Client: The target is a condensation domain-containing protein from Mycobacterium marinum, possibly just one domain of it, and the binder is a nanobody, numbered sequentially along its chain.

Target sequence: VVLHLDGPLDTEALRAALDDLITRHETLRTRFSTTSEGIGYQDILTPNQANLSWHVVDARGWTPQHLHTAIDEATNYHFDLAAEIPIRATILHTAPHQHVLVLLIHRIAADGWSLGPLARDLDTAYTARLHGHPPAWVPLPVHY

Starting nanobody: EVQLVESGGGLVQAGGSLRLSCVASGITDGLAYMAWYRQPPGNERDWVATIFLGITNYADSVKGRFTVSRDNAKNTLYLQMNSLEPEDTATYYCWDRITEIWGQGTLVTVSS

In silico complex, binder last:
Amino acid sequence: VVLHLDGPLDTEALRAALDDLITRHETLRTRFSTTSEGIGYQDILTPNQANLSWHVVDARGWTPQHLHTAIDEATNYHFDLAAEIPIRATILHTAPHQHVLVLLIHRIAADGWSLGPLARDLDTAYTARLHGHPPAWVPLPVHY
Amino acid sequence: EVQLVESGGGLVQAGGSLRLSCVASGITDGLAYMAWYRQPPGNERDWVATIFLGITNYADSVKGRFTVSRDNAKNTLYLQMNSLEPEDTATYYCWDRITEIWGQGTLVTVSS
């Protein structure tokens, strides 16, 4: 997802909210590997083991072409699902109250039905972190 | 289930203002990712504005004239439209990006 954001963005709150999301949703902190037999398996990391790929870029003064190239590169990132969690964030600061957020979640972690619960949880967490506290979550159903 | 109901459309003179509302039902976690689209007569739907994480983004044609806001306590998305022009004439739809549900639309007519 590429979002051109007009208005203030609190990048520290957004980072904290993404960490909250990763803590809540096991699929965002799962590595996906194959055995030597070609059978897929999952390696679920603890929240402390999960390191979000988080990149903040000062793009002020960039030409439109330079900006478009950077967005394309961030969007076309290829996950190594055996080595990293399936979520990555790039924030390009284009002007004092203008940002481009490139939020990548591999489809293996956010299946084809919807990113709905993830987006709603992110909004809840961001709002809570803006006010200086963690989100008050309702527990998720048991995962299989 | 999610339902979206727009209101506030009508006839207005060029240079005038309107405020559209979109009331959502069936949403439990607020209006996390919502958009406004418009469909001019005889044309396809065009993107107008998006709100995500309380942050808004606008099409160039409406930037500076339109403002999106939300009230999560009322499950309502708003579109404040100022300095309306005849080319703003369209049926306006709210859209929930998460459920991919569209509202029924509300007609805005701007006379010259």
């Amino acid at each position: 997802v590429v979002l051109h954001l007009d208005g203030p963005l609190d990048t520290e709150a957004l980072r904290a909210a993404l960490d909250d999301l990763i803590t809540r949703h096991e699929t965002l902190r799962t590595r996906f590997s194959t055995t030597s037999e070609g059978i897929g398996y999952q390696d679920i990391l603890t929240p402390n083991q999960a390191n979000l790929s988080w990149h903040v870029v000062d793009a002020r003064g960039w030409t439109p072409q330079h900006l478009h190239t950077a967005i394309d590169e961030a969007t076309n990132y290829h996950f190594d699902l055996a080595a990293e969690i399936p979520i990555r964030a790039t924030i390009l600061h284009t002007a004092p109250h203008q940002h481009v957020l490139v939020l990548l979640i591999h489809r293996i972690a956010a299946d084809g039905w919807s990113l709905g619960p993830l987006a709603r949880d992110l909004d809840t967490a961001y709002t809570a972190r803006l006010h200086g506290h963690p989100p008050a979550w309702v527990p998720l159903p048991v995962h299989y | 289930e999610v339902q979206l109901v727009e209101s506030g459309g009508g006839l207005v003179q060029a240079g005038g203002s309107l405020r559209l509302s979109c009331v959502a039902s069936g949403i439990t976690d607020g209006l996390a990712y919502m958009a406004w689209y418009r469909q001019p007569p005889g044309n396809e739907r065009d993107w107008v504005a998006t709100i995500f994480l309380g942050i808004t983004n606008y099409a160039d044609s409406v930037k500076g004239r339109f403002t999106v806001s939300r009230d999560n306590a009322k499950n309502t998305l708003y579109l404040q439209m100022n300095s309306l022009e005849p080319e703003d004439t369209a049926t306006y739809y709210c859209w929930d990006r998460i459920t991919e549900i569209w509202g029924q639309g509300t007609l805005v007519t701007v006379s010259s």

Which site are we discussing?

Consultant: A patch spanning target strands that carry Val1, Leu3, Leu5 and Leu101, a loop from Asp6 to Leu9, and a helical stretch from Leu115 to Thr127. The structures are computed, and each effect on binding is a judgment from a predicted interface, with nothing measured.

Client: The first trial changes the binder's aspartate 29 to glutamate in CDR1, with leucine 53 to alanine and isoleucine 55 to tyrosine in CDR2. What do the original residues touch?

Consultant: That is unknown, because the starting design has no reliable placement on the target. Predicted affinity is lower with these substitutions. The variant has no reliable placement either, so contacts cannot explain the drop.

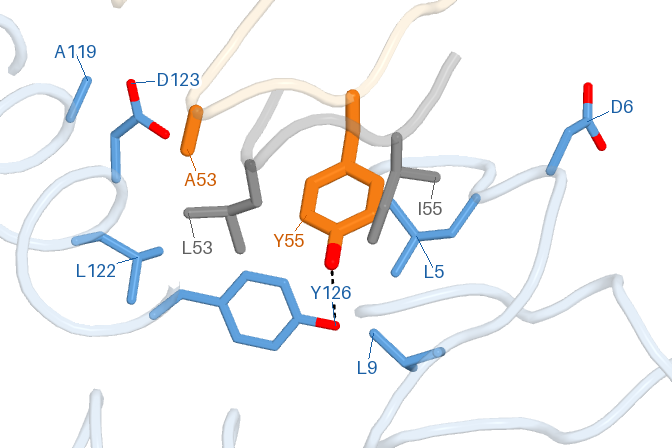
Leucine 53 to alanine and isoleucine 55 to tyrosine near target Leu5, Leu122 and Tyr126, with old side chains gray, new ones orange and target residues blue. Here and below, any dashes link polar atoms that lie close in one sampled model; the text follows the consensus of the predictions, so the two can differ.

Client: From the same start, what about aspartate 29 to histidine and alanine 32 to proline in CDR1, plus asparagine 57 to alanine in CDR2?

Consultant: Predicted affinity is higher, making this the best design so far, and a defined pose emerges. Pro32 rests against the target's helical Ala119 and Asp123. His29 grazes target Gly116 and Arg120, while Ala57 brushes target His4, Leu5 and Asp6. Proline may stiffen CDR1, but the three substitutions arrive together, so none can claim the credit.

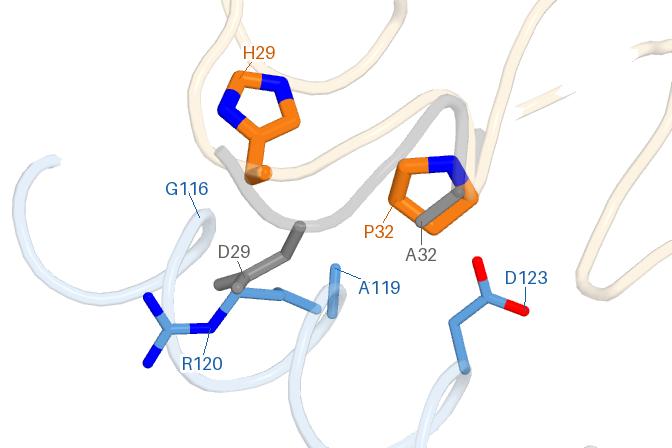
Alanine 32 to proline and aspartate 29 to histidine, with target Gly116, Ala119, Arg120 and Asp123.

Client: Building on that, take proline 32 to isoleucine, where the proline meets target Ala119 and Asp123.

Consultant: Predicted affinity is much lower, and the pose becomes uncertain. Isoleucine is also nonpolar, so the position probably depends on proline's compact ring or its restraint of the backbone.

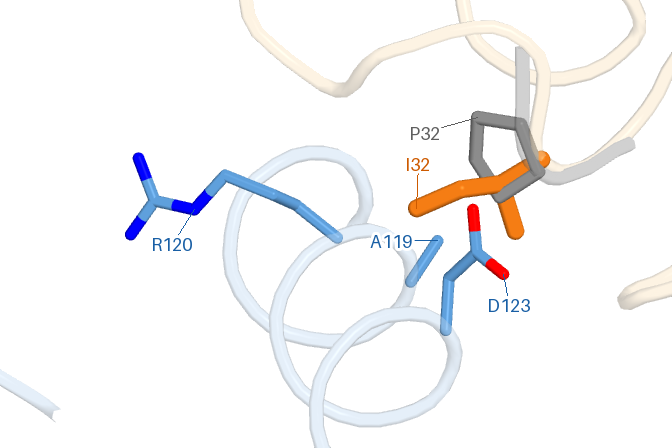
Proline 32 to isoleucine, overlaid on the earlier pose beside target Ala119, Arg120 and Asp123.

Client: Binder Leu53 lies against target Leu122, Asp123 and Tyr126. How does leucine 53 to histidine fare?

Consultant: It gives far lower predicted affinity, with no trustworthy pose. A flat, polar ring is likely a poor replacement for a branched hydrocarbon beside the target's leucine and tyrosine.

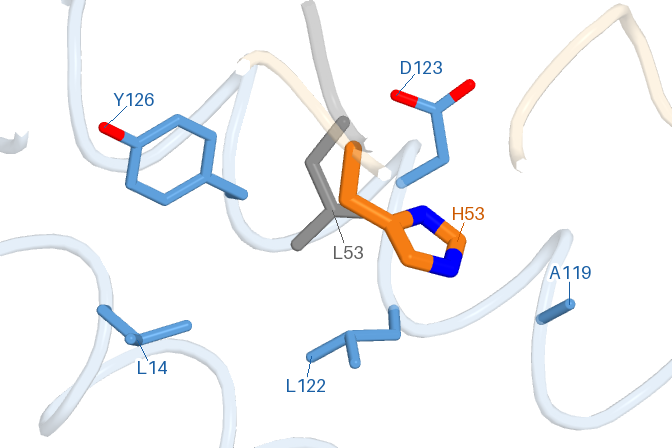
Leucine 53 to histidine, overlaid on the earlier pose near target Leu122, Asp123 and Tyr126.

Client: And phenylalanine 52 to serine? That CDR2 ring contacts Leu3 and Leu101 on the target's strands.

Consultant: Predicted affinity is sharply lower, and the nanobody has no settled position. Small, polar serine presumably cannot cover the greasy surface that the ring buries.

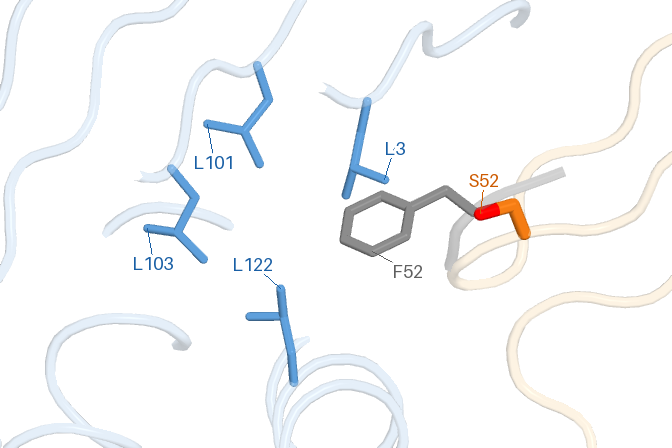
Phenylalanine 52 to serine, with target Leu3, Leu101, Leu103 and Leu122.

Client: Next come tyrosine 33 to isoleucine, leucine 53 to phenylalanine and tyrosine 58 to arginine. Besides Leu53's helix contacts, CDR1's Tyr33 touches target Val1 and Leu3, and CDR2's Tyr58 has a backbone hydrogen bond to target Asp6.

Consultant: Together they leave predicted affinity much lower, without a dependable pose. Losing a ring at 33, adding bulk at 53 or introducing charge at 58 could each contribute, and this trial cannot separate them.

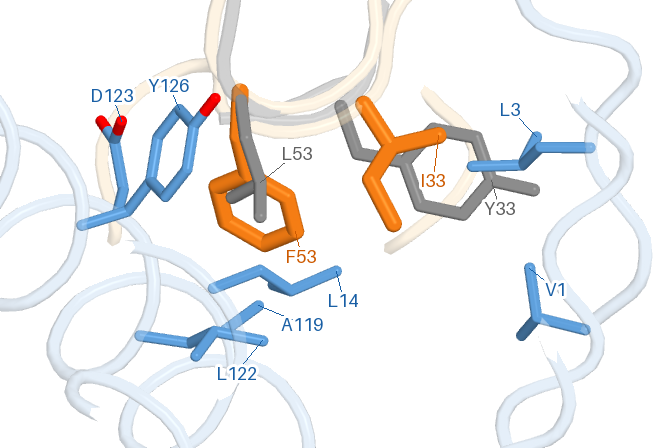
Leucine 53 to phenylalanine and tyrosine 33 to isoleucine, with target Val1, Leu3, Leu122 and Tyr126.

Client: What about tyrosine 33 to phenylalanine, leucine 53 to methionine and isoleucine 55 to threonine? Tyr33 and Leu53 have the contacts just described, and Ile55 touches target Leu5 and Tyr126.

Consultant: Predicted affinity is far lower here too, and no clear pose survives. The substitutions remove a hydroxyl, unbranch one side chain, and make another smaller and more polar. The fit may be sensitive to such details, though the culprit is unknown.

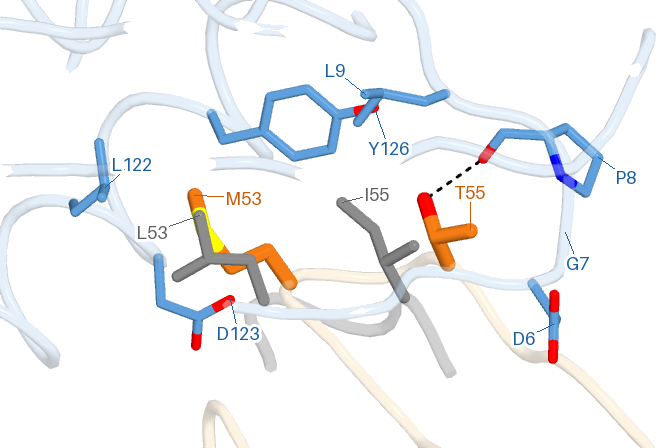
Leucine 53 to methionine and isoleucine 55 to threonine, with target Gly7, Leu9, Leu122 and Tyr126.

Client: Back at the ring that meets target Leu3 and Leu101, what does phenylalanine 52 to tryptophan do?

Consultant: The result is a much lower predicted affinity and an unresolved pose. Since both tiny serine and bulky tryptophan lose, I infer that the space suits a particular size and shape.

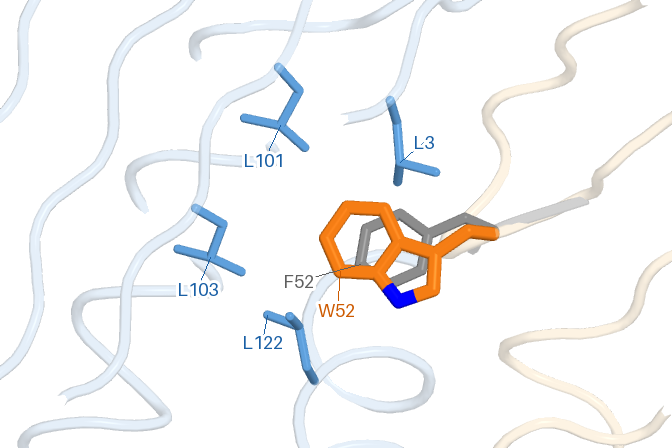
Phenylalanine 52 to tryptophan, overlaid on the earlier pose near target Leu3, Leu101 and Leu103.

Client: Consider leucine 53 to lysine, again at the position touching target Leu122, Asp123 and Tyr126.

Consultant: Predicted affinity is far lower, with no credible placement. Lysine could in principle pair with the target's Asp123, but nothing supports that here. As with histidine, the likely cost is putting a polar group where nonpolar packing is needed.

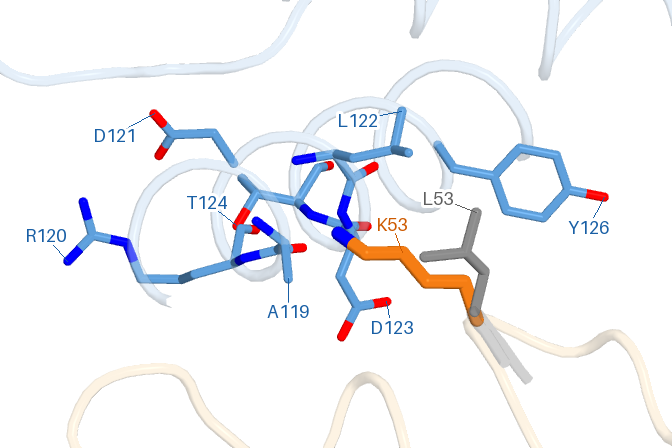
Leucine 53 to lysine, overlaid on the earlier pose near target Leu122, Asp123 and Tyr126.

Client: Phenylalanine 52 to tyrosine adds a hydroxyl to the ring against target Leu3 and Leu101. What happens?

Consultant: Even that makes predicted affinity much lower and leaves the pose in doubt. The hydroxyl may crowd the leucines or be buried without a hydrogen-bond partner. All three replacements point to a snug, nonpolar space.

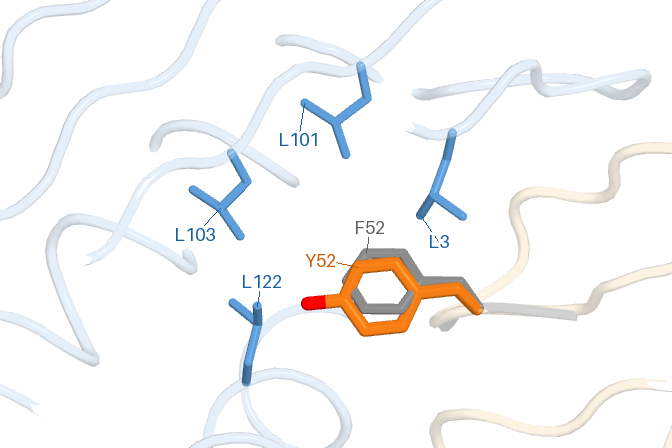
Phenylalanine 52 to tyrosine, overlaid on the earlier pose near target Leu3, Leu101 and Leu103.

Client: In CDR3, binder Arg97 makes no consistent contact with the target. What about arginine 97 to glutamate?

Consultant: Predicted affinity is higher, and the substitution joins the best design so far. Glu97 has no lasting target contact either, so contacts don't explain the gain. An indirect effect on loop shape or overall charge is only a guess.

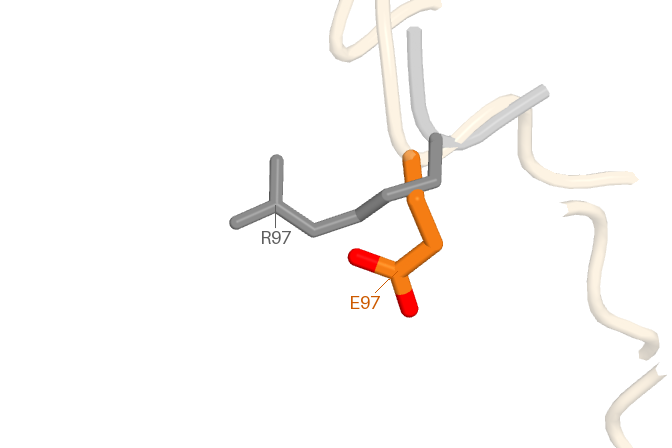
Arginine 97 to glutamate, with no target residue close enough to be drawn.

Client: With Glu97 in place, the next trial is threonine 56 to proline. This CDR2 threonine's backbone hydrogen-bonds to the backbone of target Asp6.

Consultant: Proline brings higher predicted affinity, so it is carried forward too. The hydrogen bond persists, presumably through the carbonyl, since proline has no backbone NH to donate. Neighboring binder Ile55 also gains contact with target Leu9. The ring may hold CDR2 in a shape that fits the target's loop.

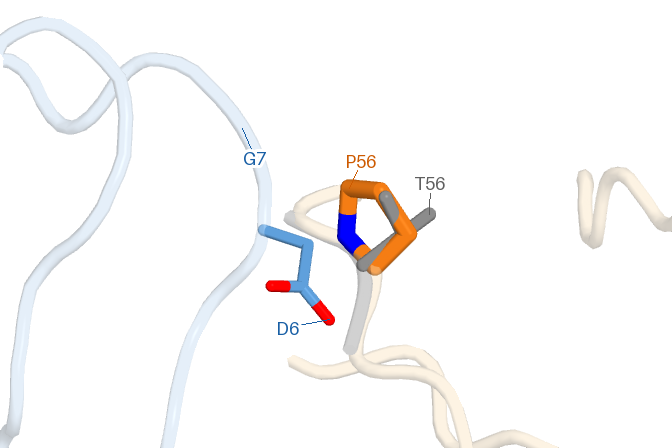
Threonine 56 to proline, beside target Asp6 and Gly7.

Client: Binder Ile55 now touches target Leu5, Gly7, Leu9 and Tyr126. How does isoleucine 55 to tyrosine do on its own?

Consultant: Predicted affinity is much lower. Tyr55 contacts target Leu5, Pro8, Leu9 and Tyr126, and hydrogen-bonds to both Tyr126 and the backbone of Pro8. However, binder Tyr58 loses its backbone hydrogen bond and packing with target Asp6, and the binder's framework Lys63 loses its salt bridge to that aspartate. The larger ring seems to shift the binder, costing more than its new bonds return.

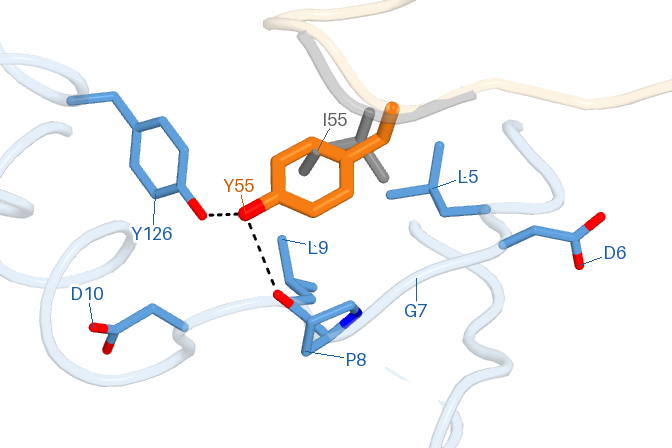
Isoleucine 55 to tyrosine, with target Leu5, Asp6, Pro8, Leu9 and Tyr126.

Client: And alanine 57 to lysine, where the alanine only skims target His4, Leu5 and Asp6?

Consultant: Against the best design so far, predicted affinity is far lower. Lys57 lies against target His4 and Asp6, forming a salt bridge with the latter, and binder Phe52 gains contact with target Leu5. Yet Ile55 loses target Tyr126, and Tyr58 again loses its hydrogen bond and packing with target Asp6. Accommodating the long side chain probably displaces CDR2.

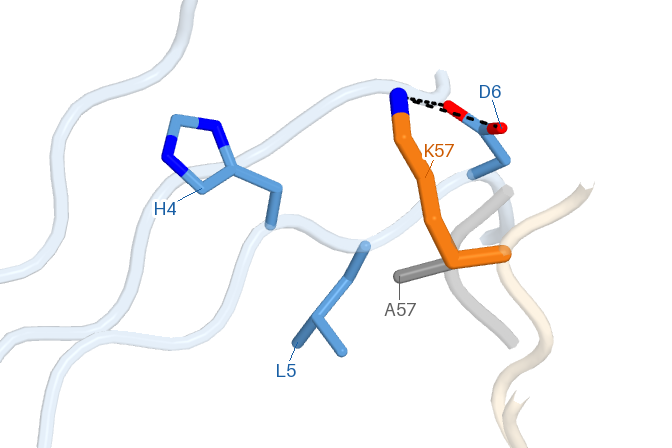
Alanine 57 to lysine, with target His4, Leu5 and Asp6.

Client: What about tyrosine 33 to tryptophan, at the ring touching target Val1 and Leu3?

Consultant: Predicted affinity is essentially unchanged, so Tyr33 stays. Trp33 keeps the contact with target Val1 but not Leu3. The position appears to have room for a larger ring without benefiting from it.

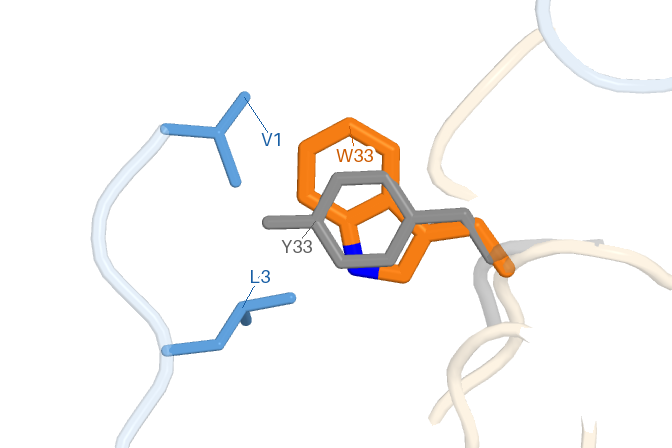
Tyrosine 33 to tryptophan, beside target Val1 and Leu3.

Client: Which design is best overall?

Consultant: The one carrying His29, Pro32, Pro56, Ala57 and Glu97. Its predicted affinity is far higher than the starting design's, and its interface is modelled with confidence.

Final nanobody: EVQLVESGGGLVQAGGSLRLSCVASGITHGLPYMAWYRQPPGNERDWVATIFLGIPAYADSVKGRFTVSRDNAKNTLYLQMNSLEPEDTATYYCWDEITEIWGQGTLVTVSS

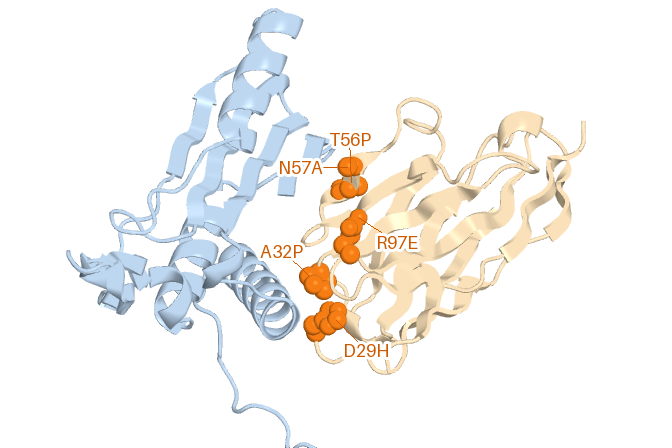
The whole final complex, with the target pale blue, the binder pale orange and side chains that differ from the start as orange spheres.

Client: So what does this target want from a binder?

Consultant: The predictions favor closely fitted nonpolar side chains, chiefly from CDR2: Phe52 on target Leu3 and Leu101, Leu53 on target Leu122, Asp123 and Tyr126, and Ile55 between the target's loop and Tyr126. They also favor proline at binder positions 32 and 56, a small residue at 57, and tyrosine or tryptophan at 33. Glutamate at 97 is preferred to arginine for reasons that remain unclear.

Polar contacts center on the target's aspartates. Asp6 engages the backbones of binder Pro56 and Tyr58 and pairs with Lys63, while Asp123 forms a salt bridge with framework Arg70 and a hydrogen bond with Asn72. Binder His29 rests on target Gly116, and Ile98 on target Leu115 and Ala119, though no trial isolates their contributions.

The predictions argue against resizing Phe52 or adding a hydroxyl to it, against polar or charged residues at 53, and against extra bulk at 55 or 57, where new hydrogen bonds or a salt bridge come at the expense of the existing hold on target Asp6.